User: The target is the plasmid stabilization system protein, possibly only one domain of it, and the binder is a nanobody. Residues are numbered sequentially along each chain.
Target sequence: MARIAWTKSAAKQLLKIDTRYRKPITQKVSELTSFPDVNLDLKKLFGNGGDYRLRVGDYRIIFNLIDGEPVVIEITRIARRTSKTW
Starting nanobody: QVQLQESGGGLVQPGGSLRLSCAASGTGSTLRFMGWYRQAPGKERELVASILGKSSINYAESVEGRFTISRDNVKNTLYLQMNSLKPEDTAMYYCRDYLSKSWGQGTQVTVSS

This is the structural model for those sequences.
């Protein structure tokens, strides 16, 4: 079992997201409480760093793990994959 | 504290196959957040495959379709099935437990005629 924590930055990013897309994100993030036995679209980010990515539709949720009892999953960033002008 | 021991490396001809094993001990580890890495001489250690949670599996592009990661929770062992091996797969292969931050000592894979 894990506890979910949001950084101030990630919480602000969530509030900027259209309400229609916000709920699916919070639902998938809440499923991380079943850590480590989760069934989610996860990826380990490059190198030996501690960061992971959870994918929810077009959104990528970046989190790290903070050791403890319980383990804390800290959500640090939400980003949307966009094809904006390069 | 998790201890990891790799095995199954060796010398094999191009096109051959090997299965690497990573036995975990010293904890009640579920092998839920694990990865295989490799390091060729003069290069940095690179991620080859990962398995996160129940079934979230990812592969490096260079090995996708040829390598398969799996685990056996009864034997507390992580596997890497390596098919269609190429000389560029020659490296020391390491397993990692992301939760305990442990590394194995490595097993050498050499693909050469």
């Amino acid at each position: 079992m894990a506890r979910i924590a949001w950084t101030k930055s990630a919480a602000k990013q969530l509030l900027k997201i259209d309400t229609r897309y916000r709920k699916p994100i919070t639902q998938k993030v809440s499923e991380l409480t079943s850590f480590p036995d989760v069934n989610l679209d996860l990826k380990k980010l490059f190198g030996n760093g501690g960061d992971y990515r959870l994918r929810v539709g077009d959104y990528r949720i970046i989190f790290n793990l903070i050791d403890g009892e319980p383990v804390v999953i800290e959500i640090t960033r939400i980003a949307r994959r966009t094809s904006k002008t390069w | 504290q998790v201890q990891l021991q790799e095995s199954g490396g060796g010398l094999v001809q191009p096109g051959g196959s090997l299965r690497l094993s990573c036995a975990a001990s010293g904890t009640g580890s579920t092998l839920r957040f694990m990865g295989w890495y490799r390091q060729a001489p003069g290069k940095e250690r690179e991620l080859v495959a990962s398995i996160l949670g129940k079934s979230s599996i990812n592969y490096a592009e260079s090995v996708e379709g040829r390598f398969t990661i799996s685990r056996d929770n009864v034997k507390n062992t992580l596997y890497l099935q390596m098919n269609s091996l190429k000389p560029e797969d020659t490296a020391m292969y390491y397993c990692r437990d992301y939760l305990s931050k442990s590394w194995g000592q490595g097993t050498q894979v050499t693909v050469s005629s």
The structures and binding effects we discuss are all computed, and none has been measured in a laboratory. The first step makes two edits in the binder's CDR1, arginine 32 to serine and phenylalanine 33 to tyrosine. Is the result predicted to be a worse binder than the working design?

Advisor: In the starting design, the binder's Arg32 rests on the target's Pro36 and forms a salt bridge with Asp37. Phe33 sits among Phe35, Pro36, Val38, Leu42 and Tyr52. Yes, the pair is predicted to bind worse, so the working design is unchanged. Ser32 has no steady contact with the target. Tyr33 gains a hydrogen bond to the backbone of Pro36 but no longer touches Val38 or Tyr52. A likely reason is the lost charge pairing with Asp37, though the two edits can't be separated here.

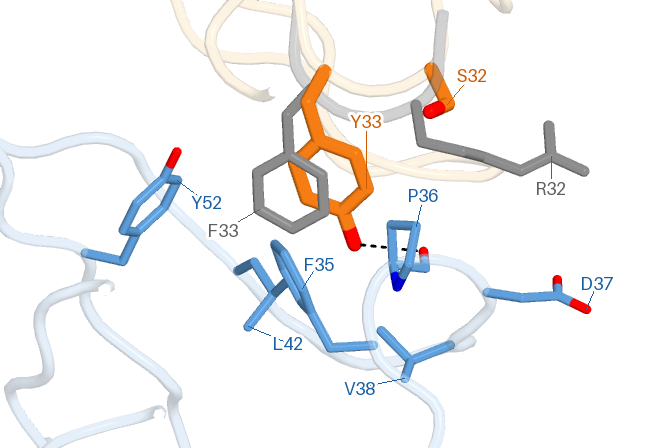
Close-up of arginine 32 to serine and phenylalanine 33 to tyrosine, with the old side chains in gray, the new ones in orange and target residues including Phe35, Pro36, Asp37 and Tyr52 in blue. In every panel, a dashed line is a polar contact in that particular model; the text goes by what most predictions agree on, which may be fewer bonds.

User: Next come two CDR2 edits, glycine 53 to aspartate and serine 56 to valine. How would predicted binding shift?

Advisor: Gly53 lies near Pro36 and Val38 with hardly any contact. Ser56 packs against Leu42 and hydrogen-bonds to its backbone. Binding would likely weaken, and by a large margin in the prediction, so neither edit is kept. The model finds no dependable placement for this variant, which leaves no new contacts to read. One plausible factor is that valine's side chain cannot make serine's hydrogen bond, but aspartate 53 may matter as much or more.

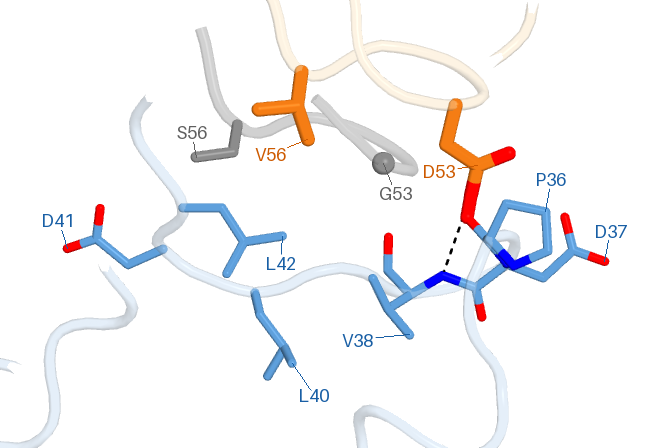
Close-up of glycine 53 to aspartate and serine 56 to valine, with target residues Pro36, Val38, Leu40 and Leu42.

User: Back to CDR1 for a single edit, phenylalanine 33 to tryptophan. How would that binder be expected to fare against the working design?

Advisor: Phe33 still has the contacts described in the first step, all with the target's greasy patch around Leu42 and Tyr52. The tryptophan version is likely better, by prediction, and it becomes the working design. Trp33 keeps Phe35, Pro36, Leu42 and Tyr52, reaches Phe63, and hydrogen-bonds to the backbone of Pro36, while giving up Val38. The larger aromatic side chain, which also carries a polar group, probably suits this mostly hydrophobic patch.

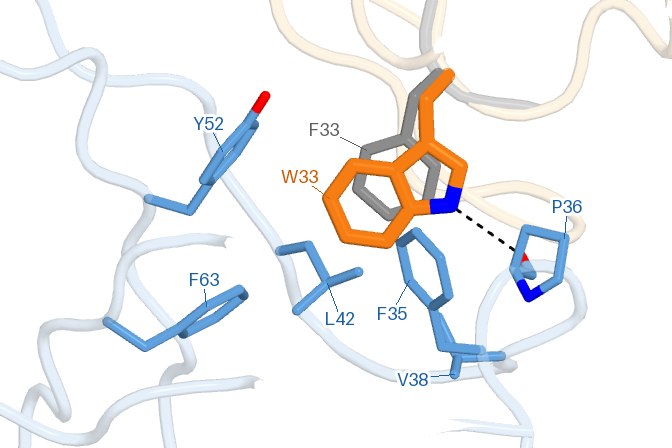
Close-up of phenylalanine 33 to tryptophan, with target residues Phe35, Pro36, Leu42, Tyr52 and Phe63.

User: Now arginine 32 to methionine together with serine 56 to asparagine. Do the predictions have this pair holding the target more firmly than the working design does?

Advisor: Arg32 packs on Pro36 and Asp37 and keeps its salt bridge with Asp37. Ser56 still packs on Leu42 and hydrogen-bonds to its backbone. No, the hold is predicted to be far less firm, and the working design stays as it was. Again the model settles on no reliable pose. Methionine cannot replace arginine's charge, but that alone hardly accounts for so large a drop, and the contacts don't explain it.

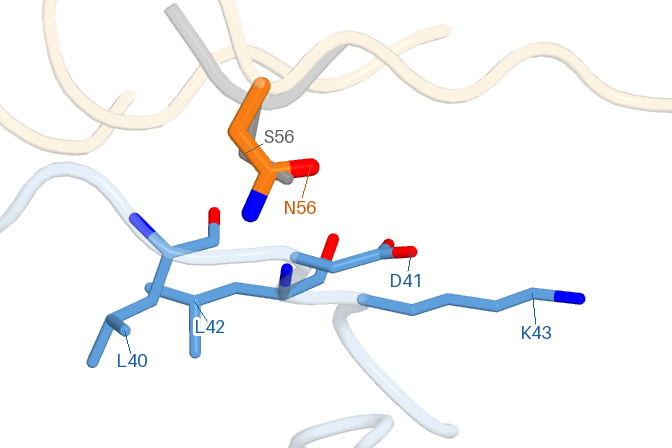
Close-up of serine 56 to asparagine, the variant laid onto the earlier design's pose, with target residues Leu40, Asp41, Leu42 and Lys43.

User: What about leucine 52 to isoleucine in CDR2, on its own? Does it compromise predicted binding?

Advisor: Leu52 packs on Leu42, Lys43, Lys44 and Tyr52 of the target. Yes, the edit is predicted to compromise binding, and leucine is retained. Ile52 still touches Leu42, Lys44 and Tyr52 but loses Lys43, even as Ser56 picks up a hydrogen bond to the backbone of Leu40. The two side chains are equally greasy, so the difference probably lies in shape: isoleucine's branching seems to fit less well here.

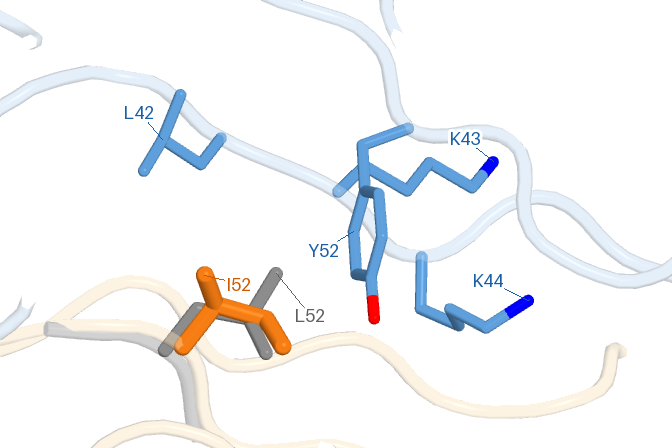
Close-up of leucine 52 to isoleucine, with target residues Leu42, Lys43, Lys44 and Tyr52.

User: Take serine 56 to asparagine again, this time with leucine 99 to isoleucine in CDR3. If both were made, would predicted binding suffer?

Advisor: Ser56 has its Leu42 contacts, and Leu99 packs on Phe35. No, binding is predicted to hold about steady, and with no gain the edits are not carried forward. Asn56 keeps both the packing and the backbone hydrogen bond at Leu42, and Ile99 stays on Phe35. Elsewhere, Trp33 gains Val38 while Lys54 loses Asn39. Both swaps are between similar side chains, which fits the small effect.

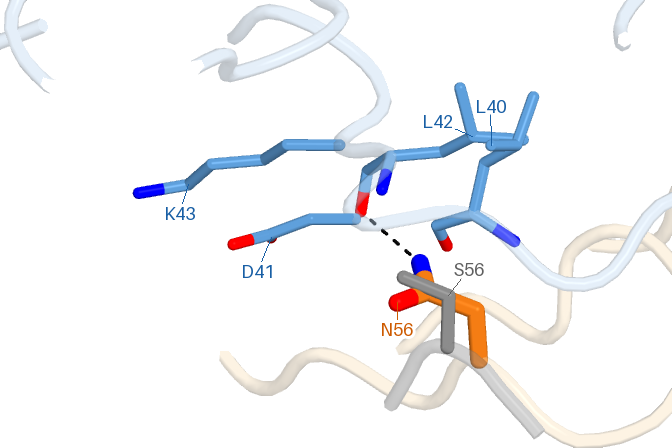
Close-up of serine 56 to asparagine, with target residues Leu40, Asp41, Leu42 and Lys43.

User: The next edit is lysine 101 to arginine, also in CDR3. Is the edited binder a worse one, by prediction?

Advisor: Lys101 forms a salt bridge with the target's Asp67. No, it is predicted to bind about the same, so lysine stays. Arg101 keeps the salt bridge and adds a hydrogen bond to the backbone of Leu65. Ser56 also gains one to the backbone of Leu40, and Tyr98 now packs on Tyr52. The likely common thread is that either residue supplies the positive charge Asp67 attracts; the extra contacts bring no predicted benefit.

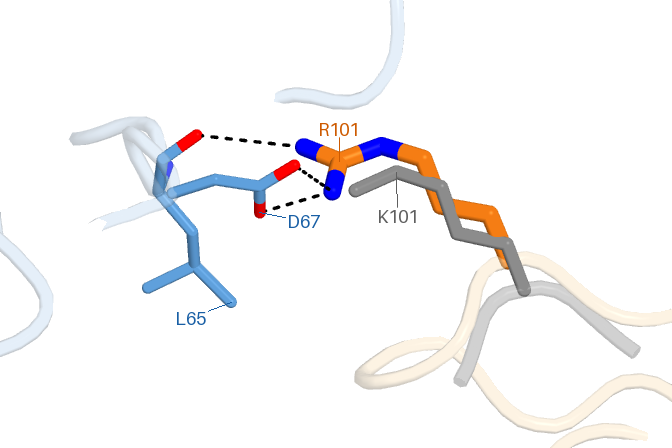
Close-up of lysine 101 to arginine, with target residues Leu65 and Asp67.

User: Now glycine 53 to threonine, alone. How would predicted binding shift?

Advisor: Gly53 is the CDR2 residue close to Pro36 and Val38 that makes almost no contact itself. Binding would likely weaken greatly, according to the prediction, so the glycine remains. The model cannot place the threonine variant with confidence. Since this edit stands alone, the drop belongs to position 53. Glycine has no side chain, and there may simply be no room for one here.

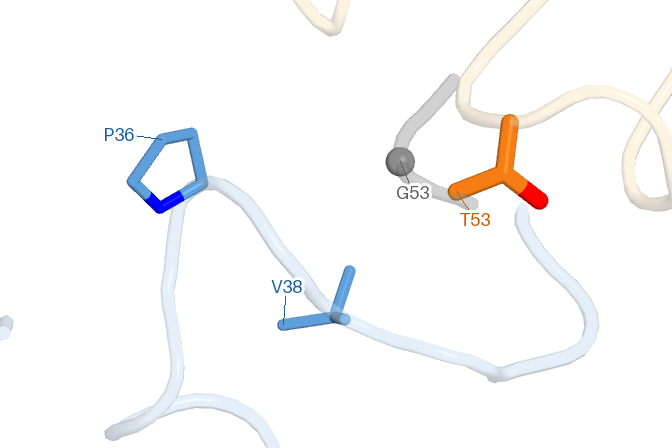
Close-up of glycine 53 to threonine, the variant laid onto the earlier design's pose, with target residues Pro36 and Val38.

User: Consider arginine 32 to methionine with tyrosine 98 to aspartate in CDR3. Where would the predictions place it against the working design?

Advisor: Arg32 packs on Pro36 and Asp37 and has the salt bridge to Asp37, while Tyr98 packs on Lys44. The pair is likely better, by prediction, and both edits are carried forward. Met32 keeps the packing but not the salt bridge. Asp98 forms a salt bridge with Lys44 and a hydrogen bond to Tyr52. Nearby, Tyr37 now hydrogen-bonds to Lys44, and Lys54 pairs with Asp37 and packs on Val38. An acid facing Lys44 is the likely benefit, though no variant tests either edit alone.

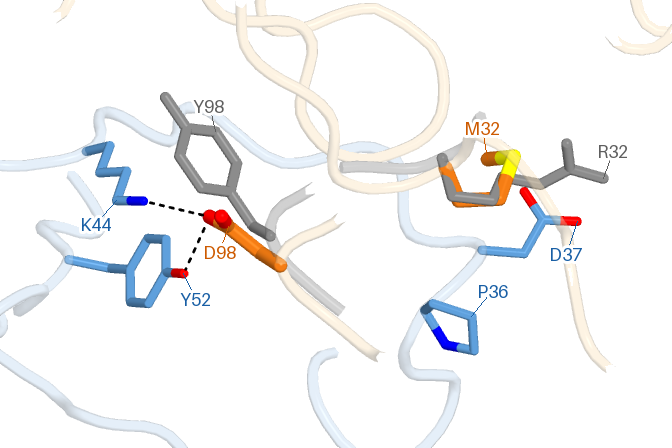
Close-up of arginine 32 to methionine and tyrosine 98 to aspartate, with target residues Pro36, Asp37, Lys44 and Tyr52.

User: Two more CDR2 edits: serine 56 to aspartate and asparagine 58 to arginine. Is this variant expected to grip the target more firmly than the working design?

Advisor: Ser56 hydrogen-bonds to the backbones of Leu40 and Leu42 and packs on Leu42. Asn58 hydrogen-bonds to the backbone of Leu42 and packs on Lys43. No, the predicted grip is much less firm, and the working design keeps both residues. No trustworthy pose emerges, so there are no new contacts to compare. Arginine 58 would bring a positive charge near Lys43, which may repel it, but the share of each edit is unknown.

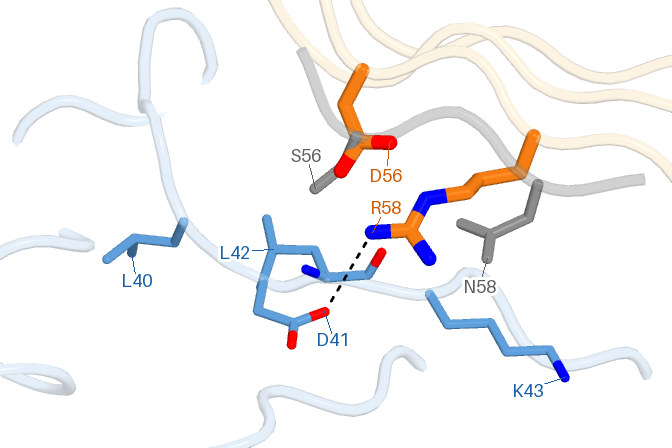
Close-up of serine 56 to aspartate and asparagine 58 to arginine, with target residues Leu40, Asp41, Leu42 and Lys43.

User: Then lysine 54 to arginine in CDR2, along with leucine 99 to isoleucine. Does this compromise predicted binding?

Advisor: Lys54 forms a salt bridge with Asp37, shares a backbone-to-backbone hydrogen bond with Val38, and packs on Asp37, Val38 and Asn39. Leu99 packs on Phe35 and Pro36. No, the pair is predicted to be an improvement and becomes the working design. Arg54 keeps the salt bridge, the backbone bond and the packing on Asn39, and Ile99 touches the same two residues as before. The positive charge is preserved, but the listed contacts don't show where the gain comes from.

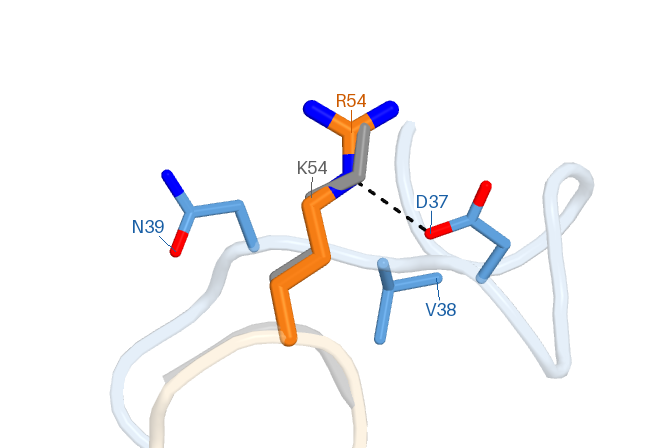
Close-up of lysine 54 to arginine, with target residues Asp37, Val38 and Asn39.

User: What if leucine 52 becomes serine and serine 56 becomes asparagine? Would predicted binding suffer?

Advisor: Leu52 covers Leu42, Lys43, Lys44 and Tyr52, and Ser56 has its hydrogen bonds to the backbones of Leu40 and Leu42. Yes, binding is predicted to suffer badly, and neither edit is adopted. Ser52 touches only Leu42 and Tyr52, while Asn56 keeps everything serine had. Farther off, Lys101 loses its salt bridge with Asp67 and Ile99 loses Pro36; new contacts from Thr30, Ser50 and Trp33 don't make up for this. Serine is probably too small and polar to replace leucine's greasy contact.

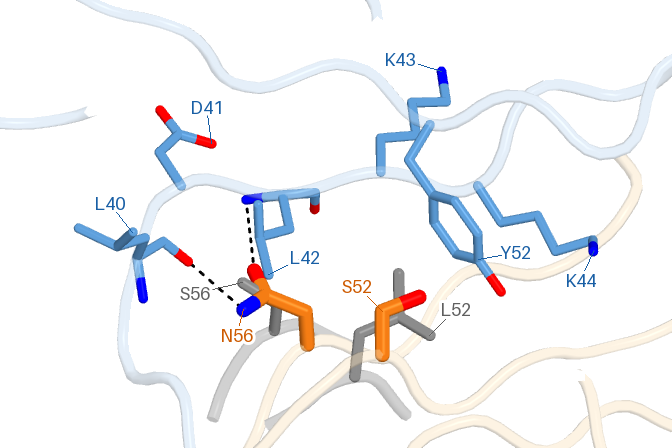
Close-up of leucine 52 to serine and serine 56 to asparagine, with target residues Leu40, Leu42, Lys43, Lys44 and Tyr52.

User: Next, arginine 54 to asparagine and lysine 101 to tyrosine. Is this predicted to be a worse binder?

Advisor: Arg54 pairs with Asp37, bonds backbone to backbone with Val38 and packs on Asn39. Lys101 packs on Asp67 and forms a salt bridge with it. Yes, it is predicted to bind worse, and the working design stands. Asn54 has a hydrogen bond to Asp37 in place of the salt bridge, keeps the backbone bond, and packs on Val38 instead of Asn39. Tyr101 still packs on Asp67. Each edit removes a positive charge facing an acid, which probably costs binding, in unknown proportions.

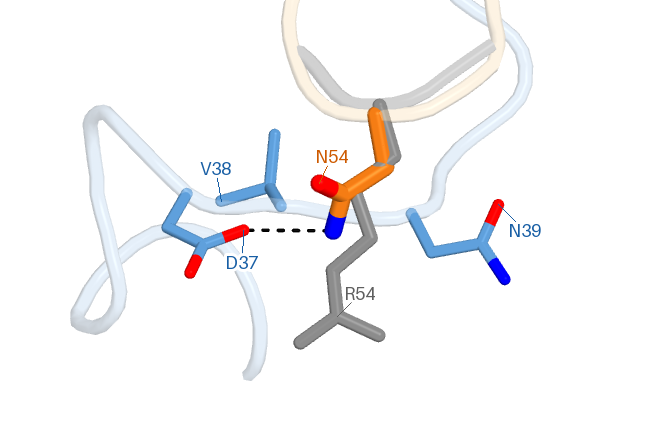
Close-up of arginine 54 to asparagine, with target residues Asp37, Val38 and Asn39.

User: Now serine 56 to methionine with arginine 96 to glutamine in CDR3. How would predicted binding change?

Advisor: Ser56 holds the backbones of Leu40 and Leu42 and packs on Leu42. Arg96 sits close to Lys44, which has the same charge. Binding would likely weaken, by prediction, so both original residues stay. Met56 packs on Leu42 but makes no hydrogen bonds, Gln96 makes only slight contact with Lys44, and Arg54 loses Asn39. Removing the like charge brings no net gain; the lost serine hydrogen bonds may outweigh it.

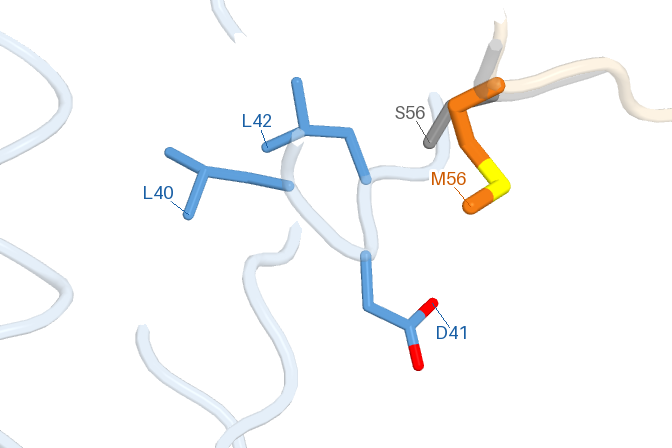
Close-up of serine 56 to methionine, with target residues Leu40, Asp41 and Leu42.

User: Try methionine 32 to leucine and serine 56 to arginine. How is that expected to compare with the working design?

Advisor: Met32 packs on Pro36 and Asp37, and Ser56 has the same contacts as in the previous step. The variant is likely worse, by prediction, and is set aside. Leu32 touches the same two residues. Arg56 packs on Asp41 and Leu42 and gains a salt bridge with Asp41, but the hydrogen bonds to the backbones of Leu40 and Leu42 are gone, as is Arg54's contact with Asn39. The new charge pair apparently doesn't repay those losses.

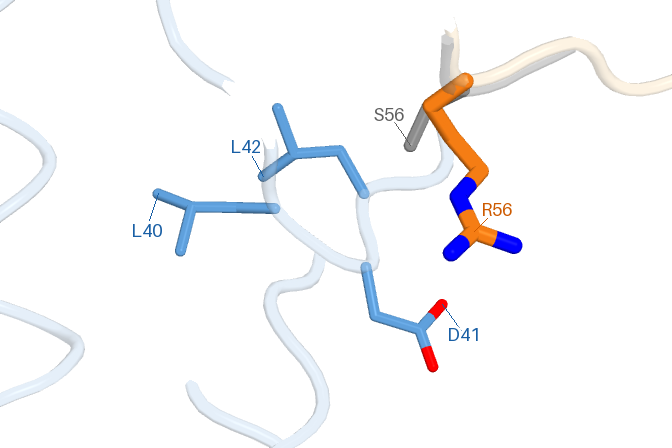
Close-up of serine 56 to arginine, with target residues Leu40, Asp41 and Leu42.

User: Two CDR3 edits now: aspartate 98 back to tyrosine, and isoleucine 99 to phenylalanine. Would the target be held more firmly, by prediction?

Advisor: Asp98 packs on Lys44 and Tyr52, with a salt bridge to the first and a hydrogen bond to the second. Ile99 packs on Phe35 and Pro36. No, it is predicted to be held far less firmly, and the working design is kept. The whole pose shifts: Tyr98 now lies on Pro36, and Phe99 on Leu42, Tyr52, Phe63 and Leu65. Tyr37 also loses its hydrogen bond to Lys44. Losing the acid opposite Lys44 probably contributes, but the bulky phenylalanine may too.

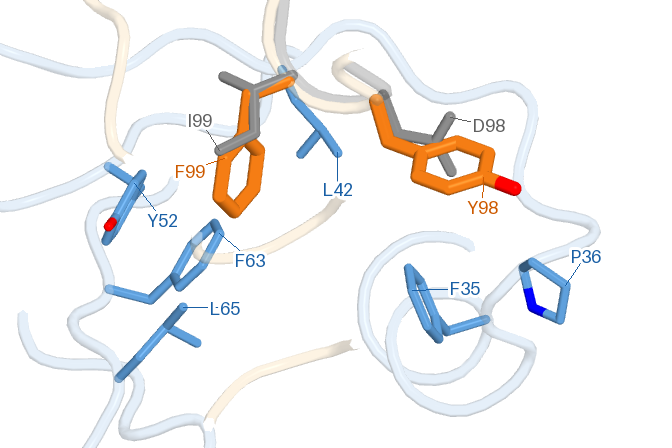
Close-up of aspartate 98 to tyrosine and isoleucine 99 to phenylalanine, the old binder laid onto the new pose, with target residues Phe35, Pro36, Leu42, Tyr52, Phe63 and Leu65.

User: What about tryptophan 33 to phenylalanine with aspartate 98 to phenylalanine? Does that compromise predicted binding?

Advisor: Trp33 packs on Phe35, Pro36, Leu42, Tyr52, Phe63 and Leu65 and hydrogen-bonds to the backbone of Pro36. Asp98 has its links to Lys44 and Tyr52. Yes, the prediction shows binding heavily compromised, and both edits are dropped. Phe33 regains Val38 but loses Phe63, Leu65 and the hydrogen bond. Phe98 packs only on Lys44, and Tyr37 again lets go of that lysine. The drop probably reflects both a smaller aromatic and a missing acid, which this pair can't separate.

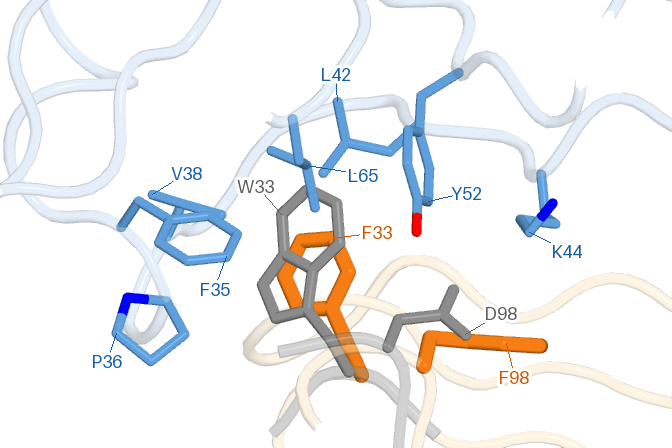
Close-up of tryptophan 33 to phenylalanine and aspartate 98 to phenylalanine, with target residues Phe35, Pro36, Leu42, Lys44, Tyr52 and Leu65.

User: And lysine 101 to arginine again, now in the current working design. Would predicted binding suffer?

Advisor: Lys101 packs on Asp67 and forms a salt bridge with it. No, binding is predicted to hold about steady, so lysine stays. Arg101 keeps both contacts and adds a hydrogen bond to the backbone of Leu65, much as in the earlier background. The shared positive charge is probably what counts.

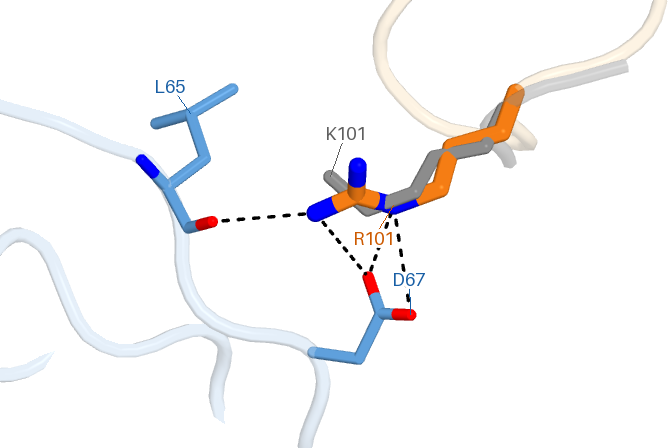
Close-up of lysine 101 to arginine in the later design, with target residues Leu65 and Asp67.

User: Which design comes out best overall?

Advisor: The one carrying methionine 32, tryptophan 33, arginine 54, aspartate 98 and isoleucine 99. It is predicted to bind far better than the starting nanobody, with a confident modelled interface.
Best design: QVQLQESGGGLVQPGGSLRLSCAASGTGSTLMWMGWYRQAPGKERELVASILGRSSINYAESVEGRFTISRDNVKNTLYLQMNSLKPEDTAMYYCRDDISKSWGQGTQVTVSS

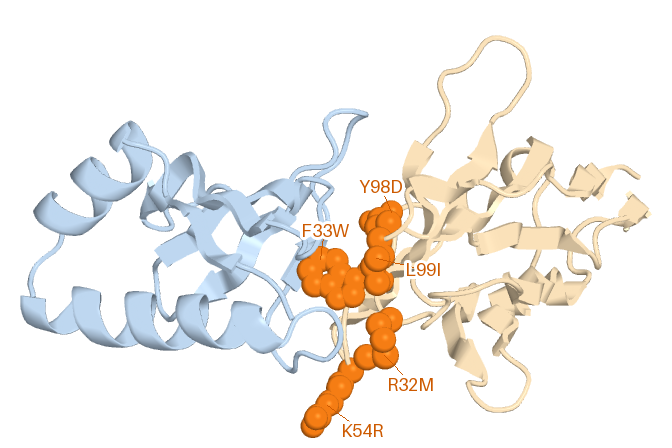
The whole complex of the best design, with the target in pale blue, the binder in pale orange and the side chains that differ from the start as orange spheres.

User: So what does this target want from a binder?

Advisor: The predictions favor a large aromatic at position 33, set into the patch formed by Phe35, Pro36, Leu42, Tyr52, Phe63 and Leu65. Tryptophan beats phenylalanine there in a direct comparison. Beside it, position 52 favors leucine: isoleucine alone does worse, and serine falls in a losing pair. Position 53 favors glycine, since threonine alone is very costly.

Charge matters around the edges. Position 54 favors a positive side chain facing Asp37, and position 101 one facing Asp67, where lysine and arginine are predicted to be equivalent. Position 98 seems to favor an acid facing Lys44, although aspartate was only ever tested alongside other edits.

Position 56 favors a small polar residue that can hydrogen-bond to the backbones of Leu40 and Leu42. Serine is the safest choice; asparagine matches it in one pair but appears in two poor ones. Valine, aspartate, methionine and arginine all occur in losing pairs, so their own costs are uncertain. Asparagine 58 is best left alone for a similar reason.

Positions 32 and 99 are less settled. Methionine 32 appears in both a winning and a losing pair, and leucine or isoleucine seems acceptable at 99, where phenylalanine coincides with a shifted pose. Overall, the predictions advise against adding bulk at 53, shrinking the greasy contacts at 33 and 52, or removing the charges that face Asp37, Lys44 and Asp67.